Side-chain substitutions in a minibinder against an archaeal HTH asnC-type domain-containing protein

The target was an HTH asnC-type domain-containing protein from Archaea.

Target sequence: MFNSRIADSATPGDCMLDETDRRILSVLQRDARTSMRKISEEVGVSLGTVSNRVRKLEGTGVIRGYTVLLDPEKIGWDLNVVIGLRIQKGRLIEIQEKIAKDPRVYGVYDVTGDFDSMVVARARDRSDLDDLSKNVMSVDGVERSVTHLVLNTVKESPTTLPDE

Starting binder sequence: MDEELERFLDLFGLSEDDFEYYEEDGDRYLFFEFYDKKENRLYIFRFRLDKDENLISATIENRVI

This is the structural model for those sequences.
Amino acid sequence: MFNSRIADSATPGDCMLDETDRRILSVLQRDARTSMRKISEEVGVSLGTVSNRVRKLEGTGVIRGYTVLLDPEKIGWDLNVVIGLRIQKGRLIEIQEKIAKDPRVYGVYDVTGDFDSMVVARARDRSDLDDLSKNVMSVDGVERSVTHLVLNTVKESPTTLPDE
Amino acid sequence: MDEELERFLDLFGLSEDDFEYYEEDGDRYLFFEFYDKKENRLYIFRFRLDKDENLISATIENRVI
């Protein structure tokens, strides 16, 4: 049984997640404030190993950073919208990048189908929604938009490890 | 009146009287058009209520004409 050169280049190392990496990430995704010592105890490896693996995961960009999860409604985002956009031919990248700069926008997706882009955004109140419309739904270069007012958020969660 | 429908109507300064409506399979569909001459844009508000009068869809379409 011979490994291919592709399989050999894909062995656990600088770019691949091994089982120890996955166990460390699993602990952190449940509670990122878990101490290195507690991770060491739960995963069953030395403190030095945990520290080195976390540093590698940060350095390679597997862990992009740490932040808090906020409840949008409790911090004043009264409206949540999902917006489909039809954008003028030849201006897709330009308009998407402009829209992505708005801090109320938390997702901009280049999609297939009847829309060119799907945008997810929040607004504080009516005045804020009117301003968002000028910067997203009615910005120069957007020929058509359909805004879905979100009635209920059933699930909205951070990225997690995929099952193997 | 459904609380979310009332909230959206208040938010946009609209009343139920501004809307045309029809019923299909027990659902009520509310429809209101607004044409902005200055920007040459058509705005279309659509709300859908189920047979228990709960709001189940709310959309705003905006397009250049």

All structures and binding outcomes described here were computed predictions, and none was measured experimentally.

The first trial, L11E/L55T/R63Q in the binder, was strongly disfavored by the calculation. Binder Leu11, in the first helix, had rested against target Leu79 and Arg126, loop residue Leu55 against target Leu151, and Arg63 beside the like-charged target Arg144. The variant could not be placed reliably. Making both leucines polar probably cost more than any relief of repulsion could repay.

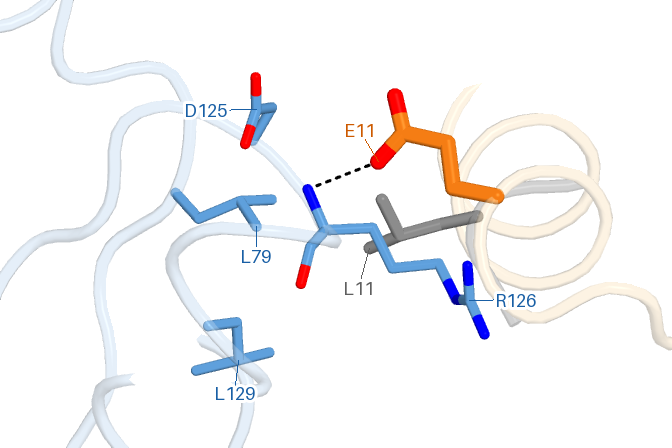
L11E near target Leu79, Arg126 and Leu129, with the old side chain gray, the new one orange and target residues blue. Throughout, dashed lines are the polar contacts of just the one model drawn; a bond that most other predictions lack is treated as absent in the text.

Trial 2, R41M/E61Q, gave much lower predicted affinity than the starting design. Binder Arg41, in the third strand, had hydrogen-bonded to the backbone of target Val142, while Glu61, in the fourth, formed a salt bridge with target Arg144. No dependable complex emerged, perhaps because methionine lacks a side-chain hydrogen-bond donor and glutamine lacks a charge.

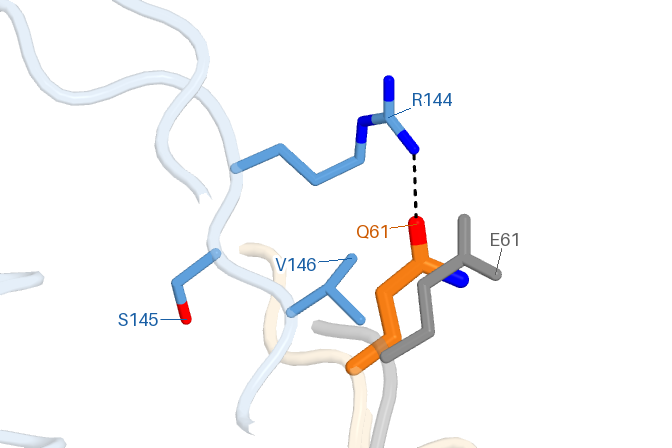
E61Q beside target Arg144 and Val146.

In trial 3, E4Q/L14F was favored by the calculation. Binder Glu4 had made no lasting contact, whereas Gln4 lay against target Leu151 and hydrogen-bonded to its backbone; an amide can donate such a bond, unlike a carboxylate. Binder Arg7 also gained a bond to the backbone of target Asp78. Loop position 14 had no steady target partner before or after, though an indirect contribution remained possible. Both substitutions were carried forward.

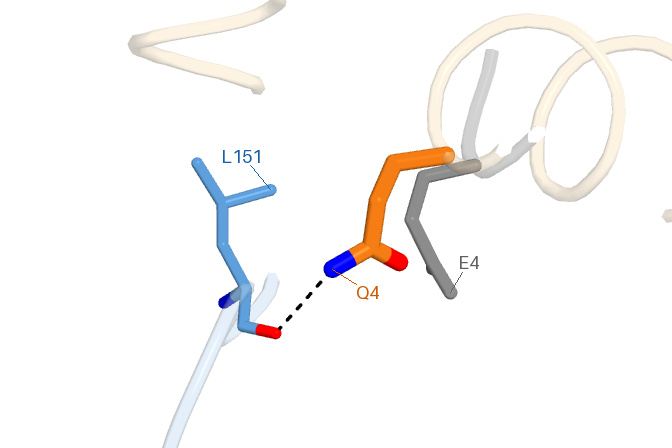
E4Q beside target Leu151.

Trial 4, R41T/N62F, was strongly disfavored against the new best design so far. Binder Thr41 lost arginine's contacts with target Ser138 and Val142. Phe62 kept its backbone pairing but exchanged a hydrogen bond to target Ser138 for packing against Ser133 and Met137. Binder Val64 also lost its pairing with target Glu143, suggesting that the strand's end had loosened.

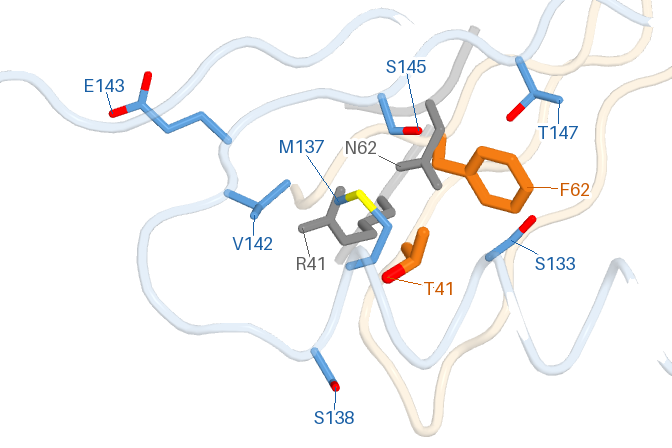
N62F and R41T near target Ser133, Met137, Ser138 and Val142.

With R7E/F12L/R41K in trial 5, predicted affinity was far lower. Binder Glu7 lost the bond to target Asp78, and Leu12 only grazed target Arg126 and Leu129, where phenylalanine had packed. Lys41 bonded to the target backbone at Ser138 instead of Val142, so preserving the charge did not preserve the interaction.

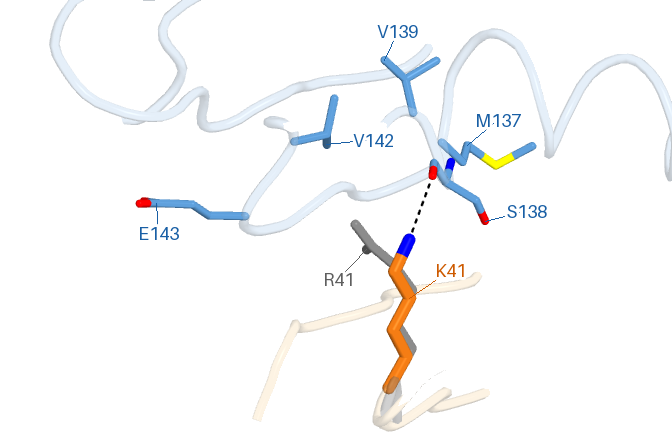
R41K near target Ser138 and Val142.

In trial 6, R7L/F12R was strongly disfavored by the calculation. No reliable binding geometry was found. Binder Leu7 could not supply arginine's hydrogen bond to target Asp78, and Arg12 would have brought positive charge toward target Arg126 and the nonpolar Leu129, a likely mismatch.

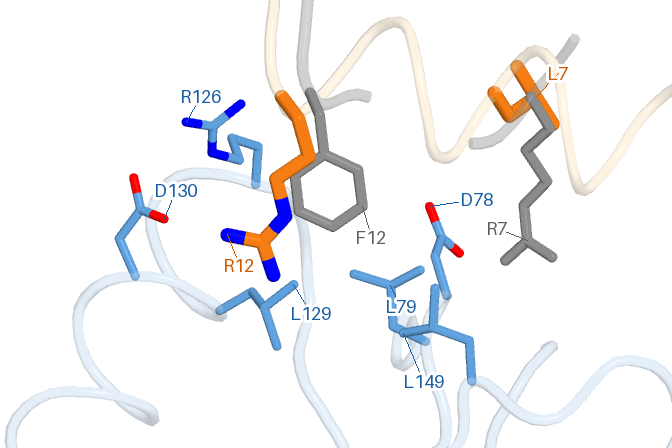
F12R and R7L, laid onto the earlier design's pose, near target Asp78, Leu79, Arg126 and Leu129.

Trial 7, L55A/T59S, lowered predicted affinity greatly. Binder Leu55 had touched target Leu151, and Thr59 had touched target His148. Both substitutions trimmed away carbon atoms and plausibly reduced packing, although the variant's placement was too uncertain to show this.

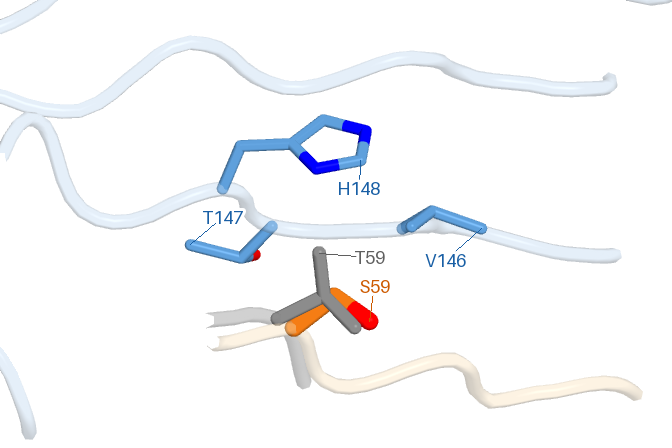
T59S near target Val146, Thr147 and His148.

Trial 8, R7Y/E16I/A58V, raised predicted affinity. Binder Tyr7 traded the bond to target Asp78 for packing against Leu79. Val58 kept alanine's backbone pairing and contact with target Leu149, with a larger side chain that generally suits strands. Loop position 16 still had no steady contact, while binder Asn62 shifted its hydrogen bonding from target Ser138 to Ser145 and the Met137 backbone. Better nonpolar packing was a plausible cause, but no substitution was tested alone. This variant became the best design so far.

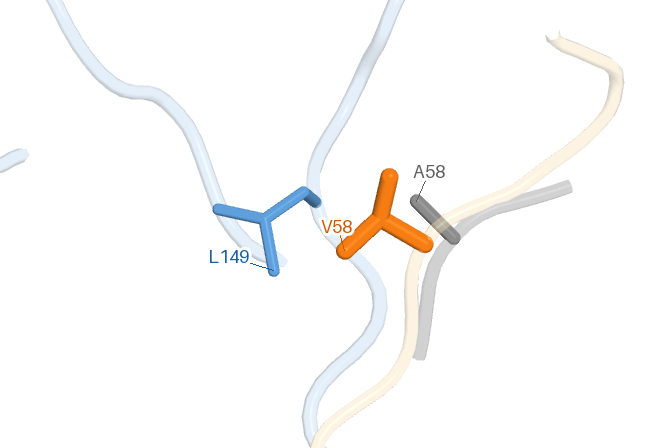
A58V beside target Leu149.

In trial 9, Y7F/F8K/E39S was strongly disfavored. Binder Phe8 had lain against target Leu149 and Leu151, a nonpolar surface poorly suited to lysine. None of the new residues held a steady contact, and binder Gln4 parted from target Leu151. Phe7 may have lost target Leu79 through a wider disturbance of the helix rather than through its missing hydroxyl.

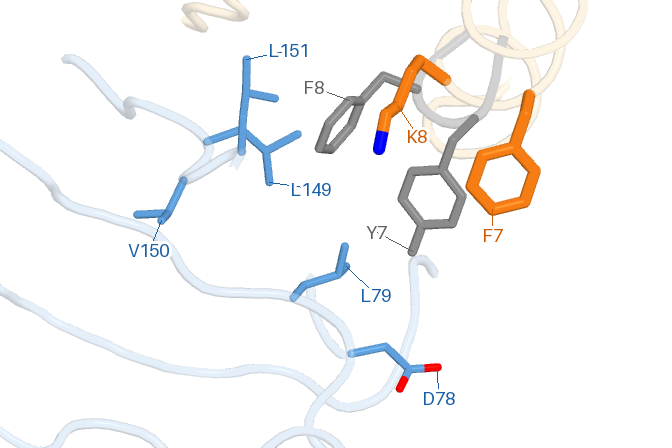
F8K and Y7F near target Leu79, Leu149 and Leu151.

With E39R/I60M in trial 10, predicted affinity was lower. Binder Arg39 hydrogen-bonded to target Ser138, which glutamate had only brushed. Met60 retained isoleucine's backbone pairing and added packing against target Met137 and Thr147. These apparent gains did not explain the outcome.

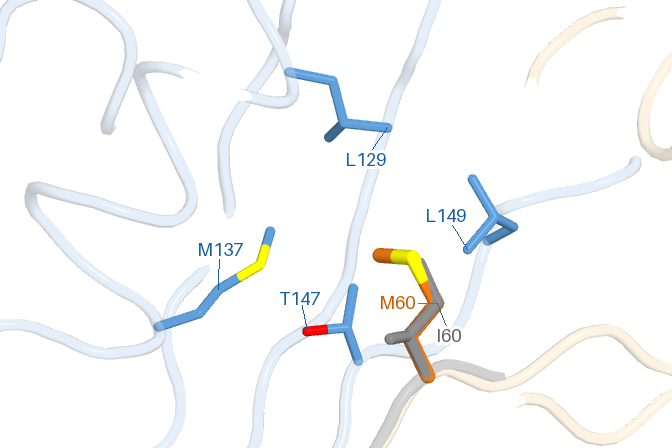
I60M near target Met137, Thr147 and Leu149.

Trial 11, F8W/L55I, was heavily disfavored by the calculation. Binder Trp8 kept phenylalanine's partners and also reached target Leu79, while Ile55 still met target Leu151. However, binder Gln4 and Tyr7 lost their contacts, suggesting that the larger ring displaced its neighbors along the helix.

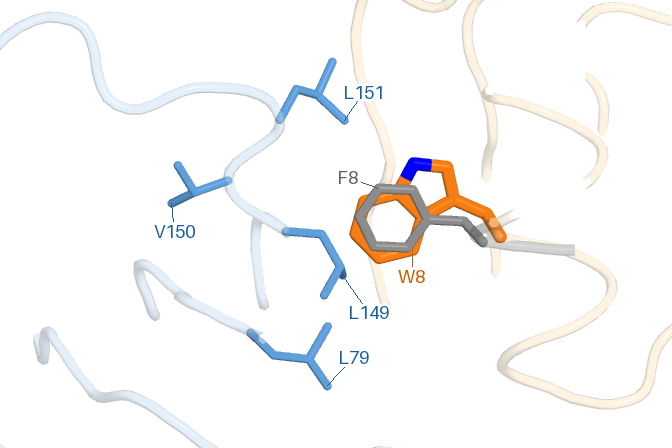
F8W among target Leu79, Leu149 and Leu151.

L55E/E61D, in trial 12, gave much lower predicted affinity. The model settled on no trustworthy complex. Binder Glu55 would have put a charge beside target Leu151, and Asp61, although still negative, may have been too short to bridge well to target Arg144.

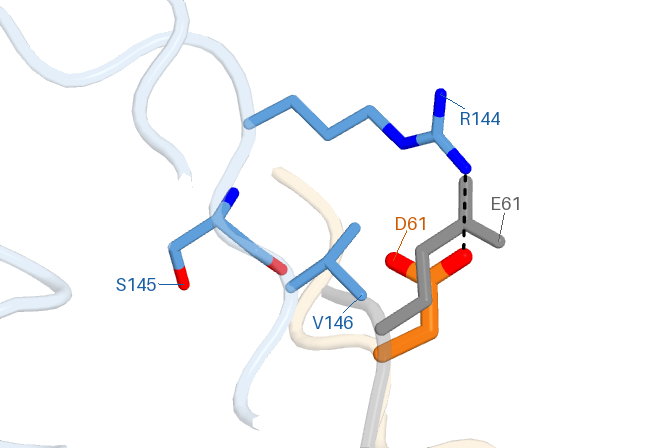
E61D beside target Arg144 and Val146.

Trial 13, F8L/V64L, was disfavored by the calculation. Binder Leu8 scarcely reached target Leu149 and Leu151, and Tyr7 lost target Leu79, although binder Phe12 gained contact with Leu149. Leu64 preserved valine's interactions with target Glu143, making reduced packing at position 8 the likelier cause.

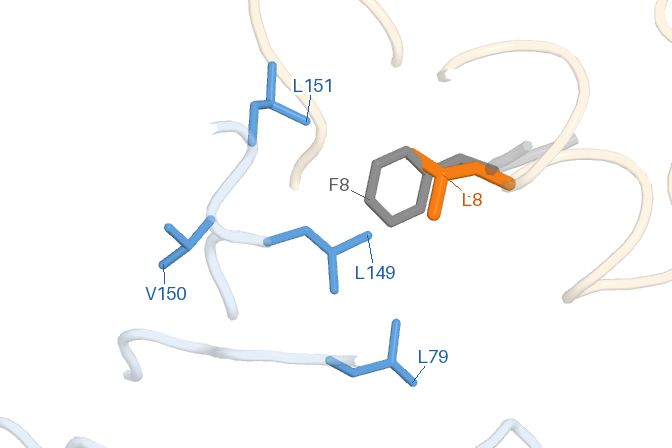
F8L near target Leu79, Leu149 and Leu151.

In trial 14, Y7V/E61L lowered predicted affinity sharply. Binder Val7 failed to reach target Leu79. Leu61 still lay against target Val146 but could not form the salt bridge to Arg144, and binder Thr59 lost target His148. Losses on both helix and strand probably contributed.

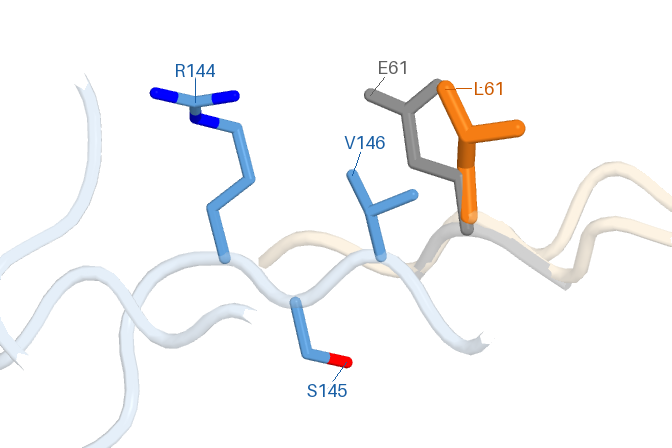
E61L beside target Arg144 and Val146.

Trial 15, Y43R/S57G/V64I, was disfavored. Binder positions 43 and 57 remained marginal neighbors of target Ser138 and Leu151, respectively, and Ile64 still paired with target Glu143, so these contacts offered no explanation. Elsewhere, binder Arg41 gained a bond to the target Ser138 backbone, but binder Asn62 lost the bonds acquired in trial 8, which may have mattered.

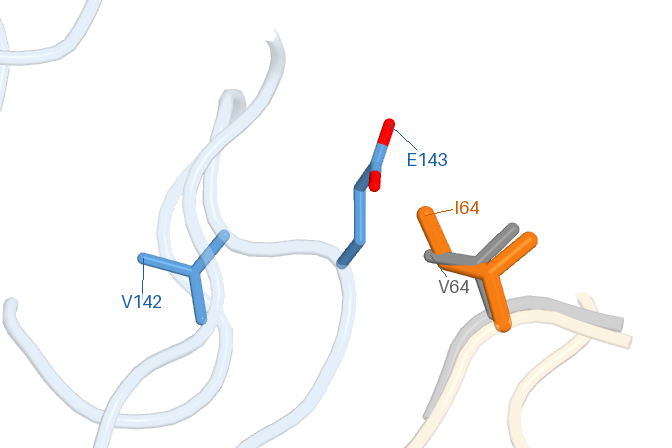
V64I beside target Val142 and Glu143.

With Y7D/F12L in trial 16, predicted affinity was far lower. Binder Asp7 lost target Leu79, and Leu12 kept a backbone hydrogen bond to target Arg126 without phenylalanine's packing against Arg126 and Leu129. Removing both rings apparently left the helix too little contact surface.

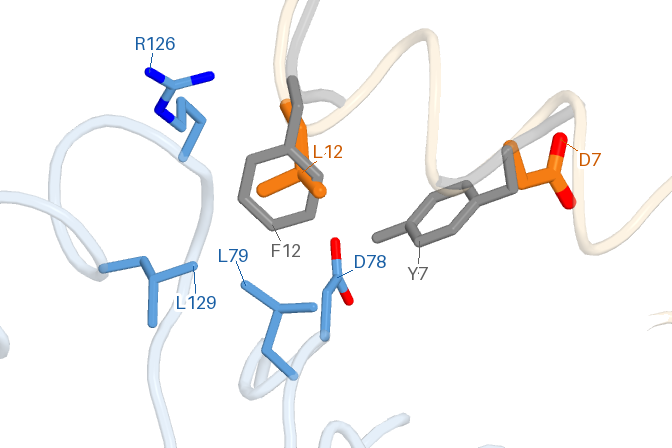
F12L and Y7D near target Leu79, Arg126 and Leu129.

In trial 17, F12L/G13W/E61W was strongly disfavored. Binder Trp13 rested against target Arg126, which glycine had hardly touched, but Leu12 again lost packing and Trp61 gave up the salt bridge to target Arg144. Binder Tyr7 and Leu11 also lost contacts. Bulk in the adjoining loop seemed unable to offset these losses.

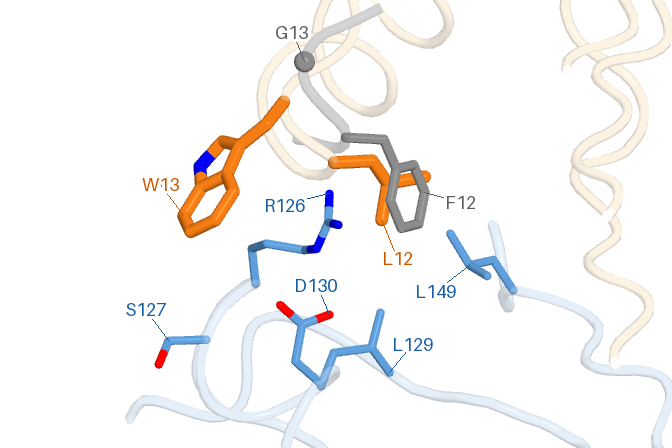
F12L and G13W near target Arg126 and Leu129.

The best design overall came from trial 8. It carried E4Q/R7Y/L14F/E16I/A58V, had a confidently modelled interface, and was strongly favored by the calculation over the starting design.

Final binder sequence: MDEQLEYFLDLFGFSIDDFEYYEEDGDRYLFFEFYDKKENRLYIFRFRLDKDENLISVTIENRVI

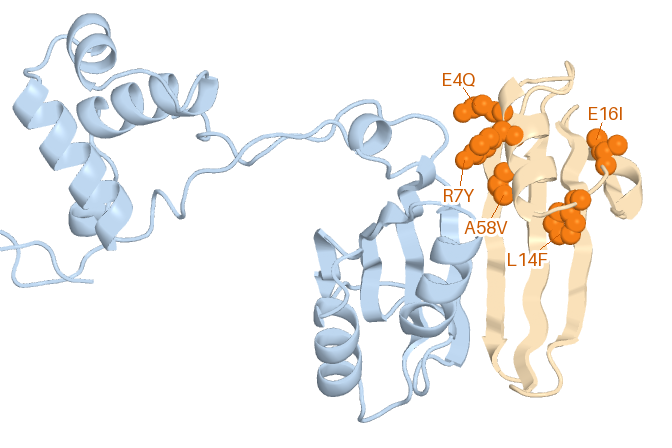
The whole final complex, with the target pale blue, the binder pale orange and side chains that differ from the start as orange spheres.

Against this target, the predictions favored a binder strand paired with a target strand, supported by a helix covering exposed leucines. Binder Val58, Ile60, Asn62 and Val64 made backbone hydrogen bonds to target Leu149, Thr147, Ser145 and Glu143, respectively. The preferred strand had beta-branched side chains at 58 to 60 and at 64, glutamate at 61 facing target Arg144, and a small hydrogen-bonding amide at 62. From the neighboring strand, binder Arg41 reached the target Val142 backbone.

On the helix, the favored design placed aromatic rings at 7, 8 and 12: tyrosine against target Leu79, phenylalanine against target Leu149 and Leu151, and phenylalanine against target Arg126 and Leu129. Binder Leu11 and loop residue Leu55 extended the nonpolar surface, and Gln4 bonded to the target Leu151 backbone. Because substitutions always came in groups, these individual preferences remained inferences. The calculation disfavored variants that put charges at binder positions 8, 11, 12 or 55, shrank the aromatic residues, enlarged Phe8, or replaced Arg41 or Glu61, even when new contacts appeared elsewhere.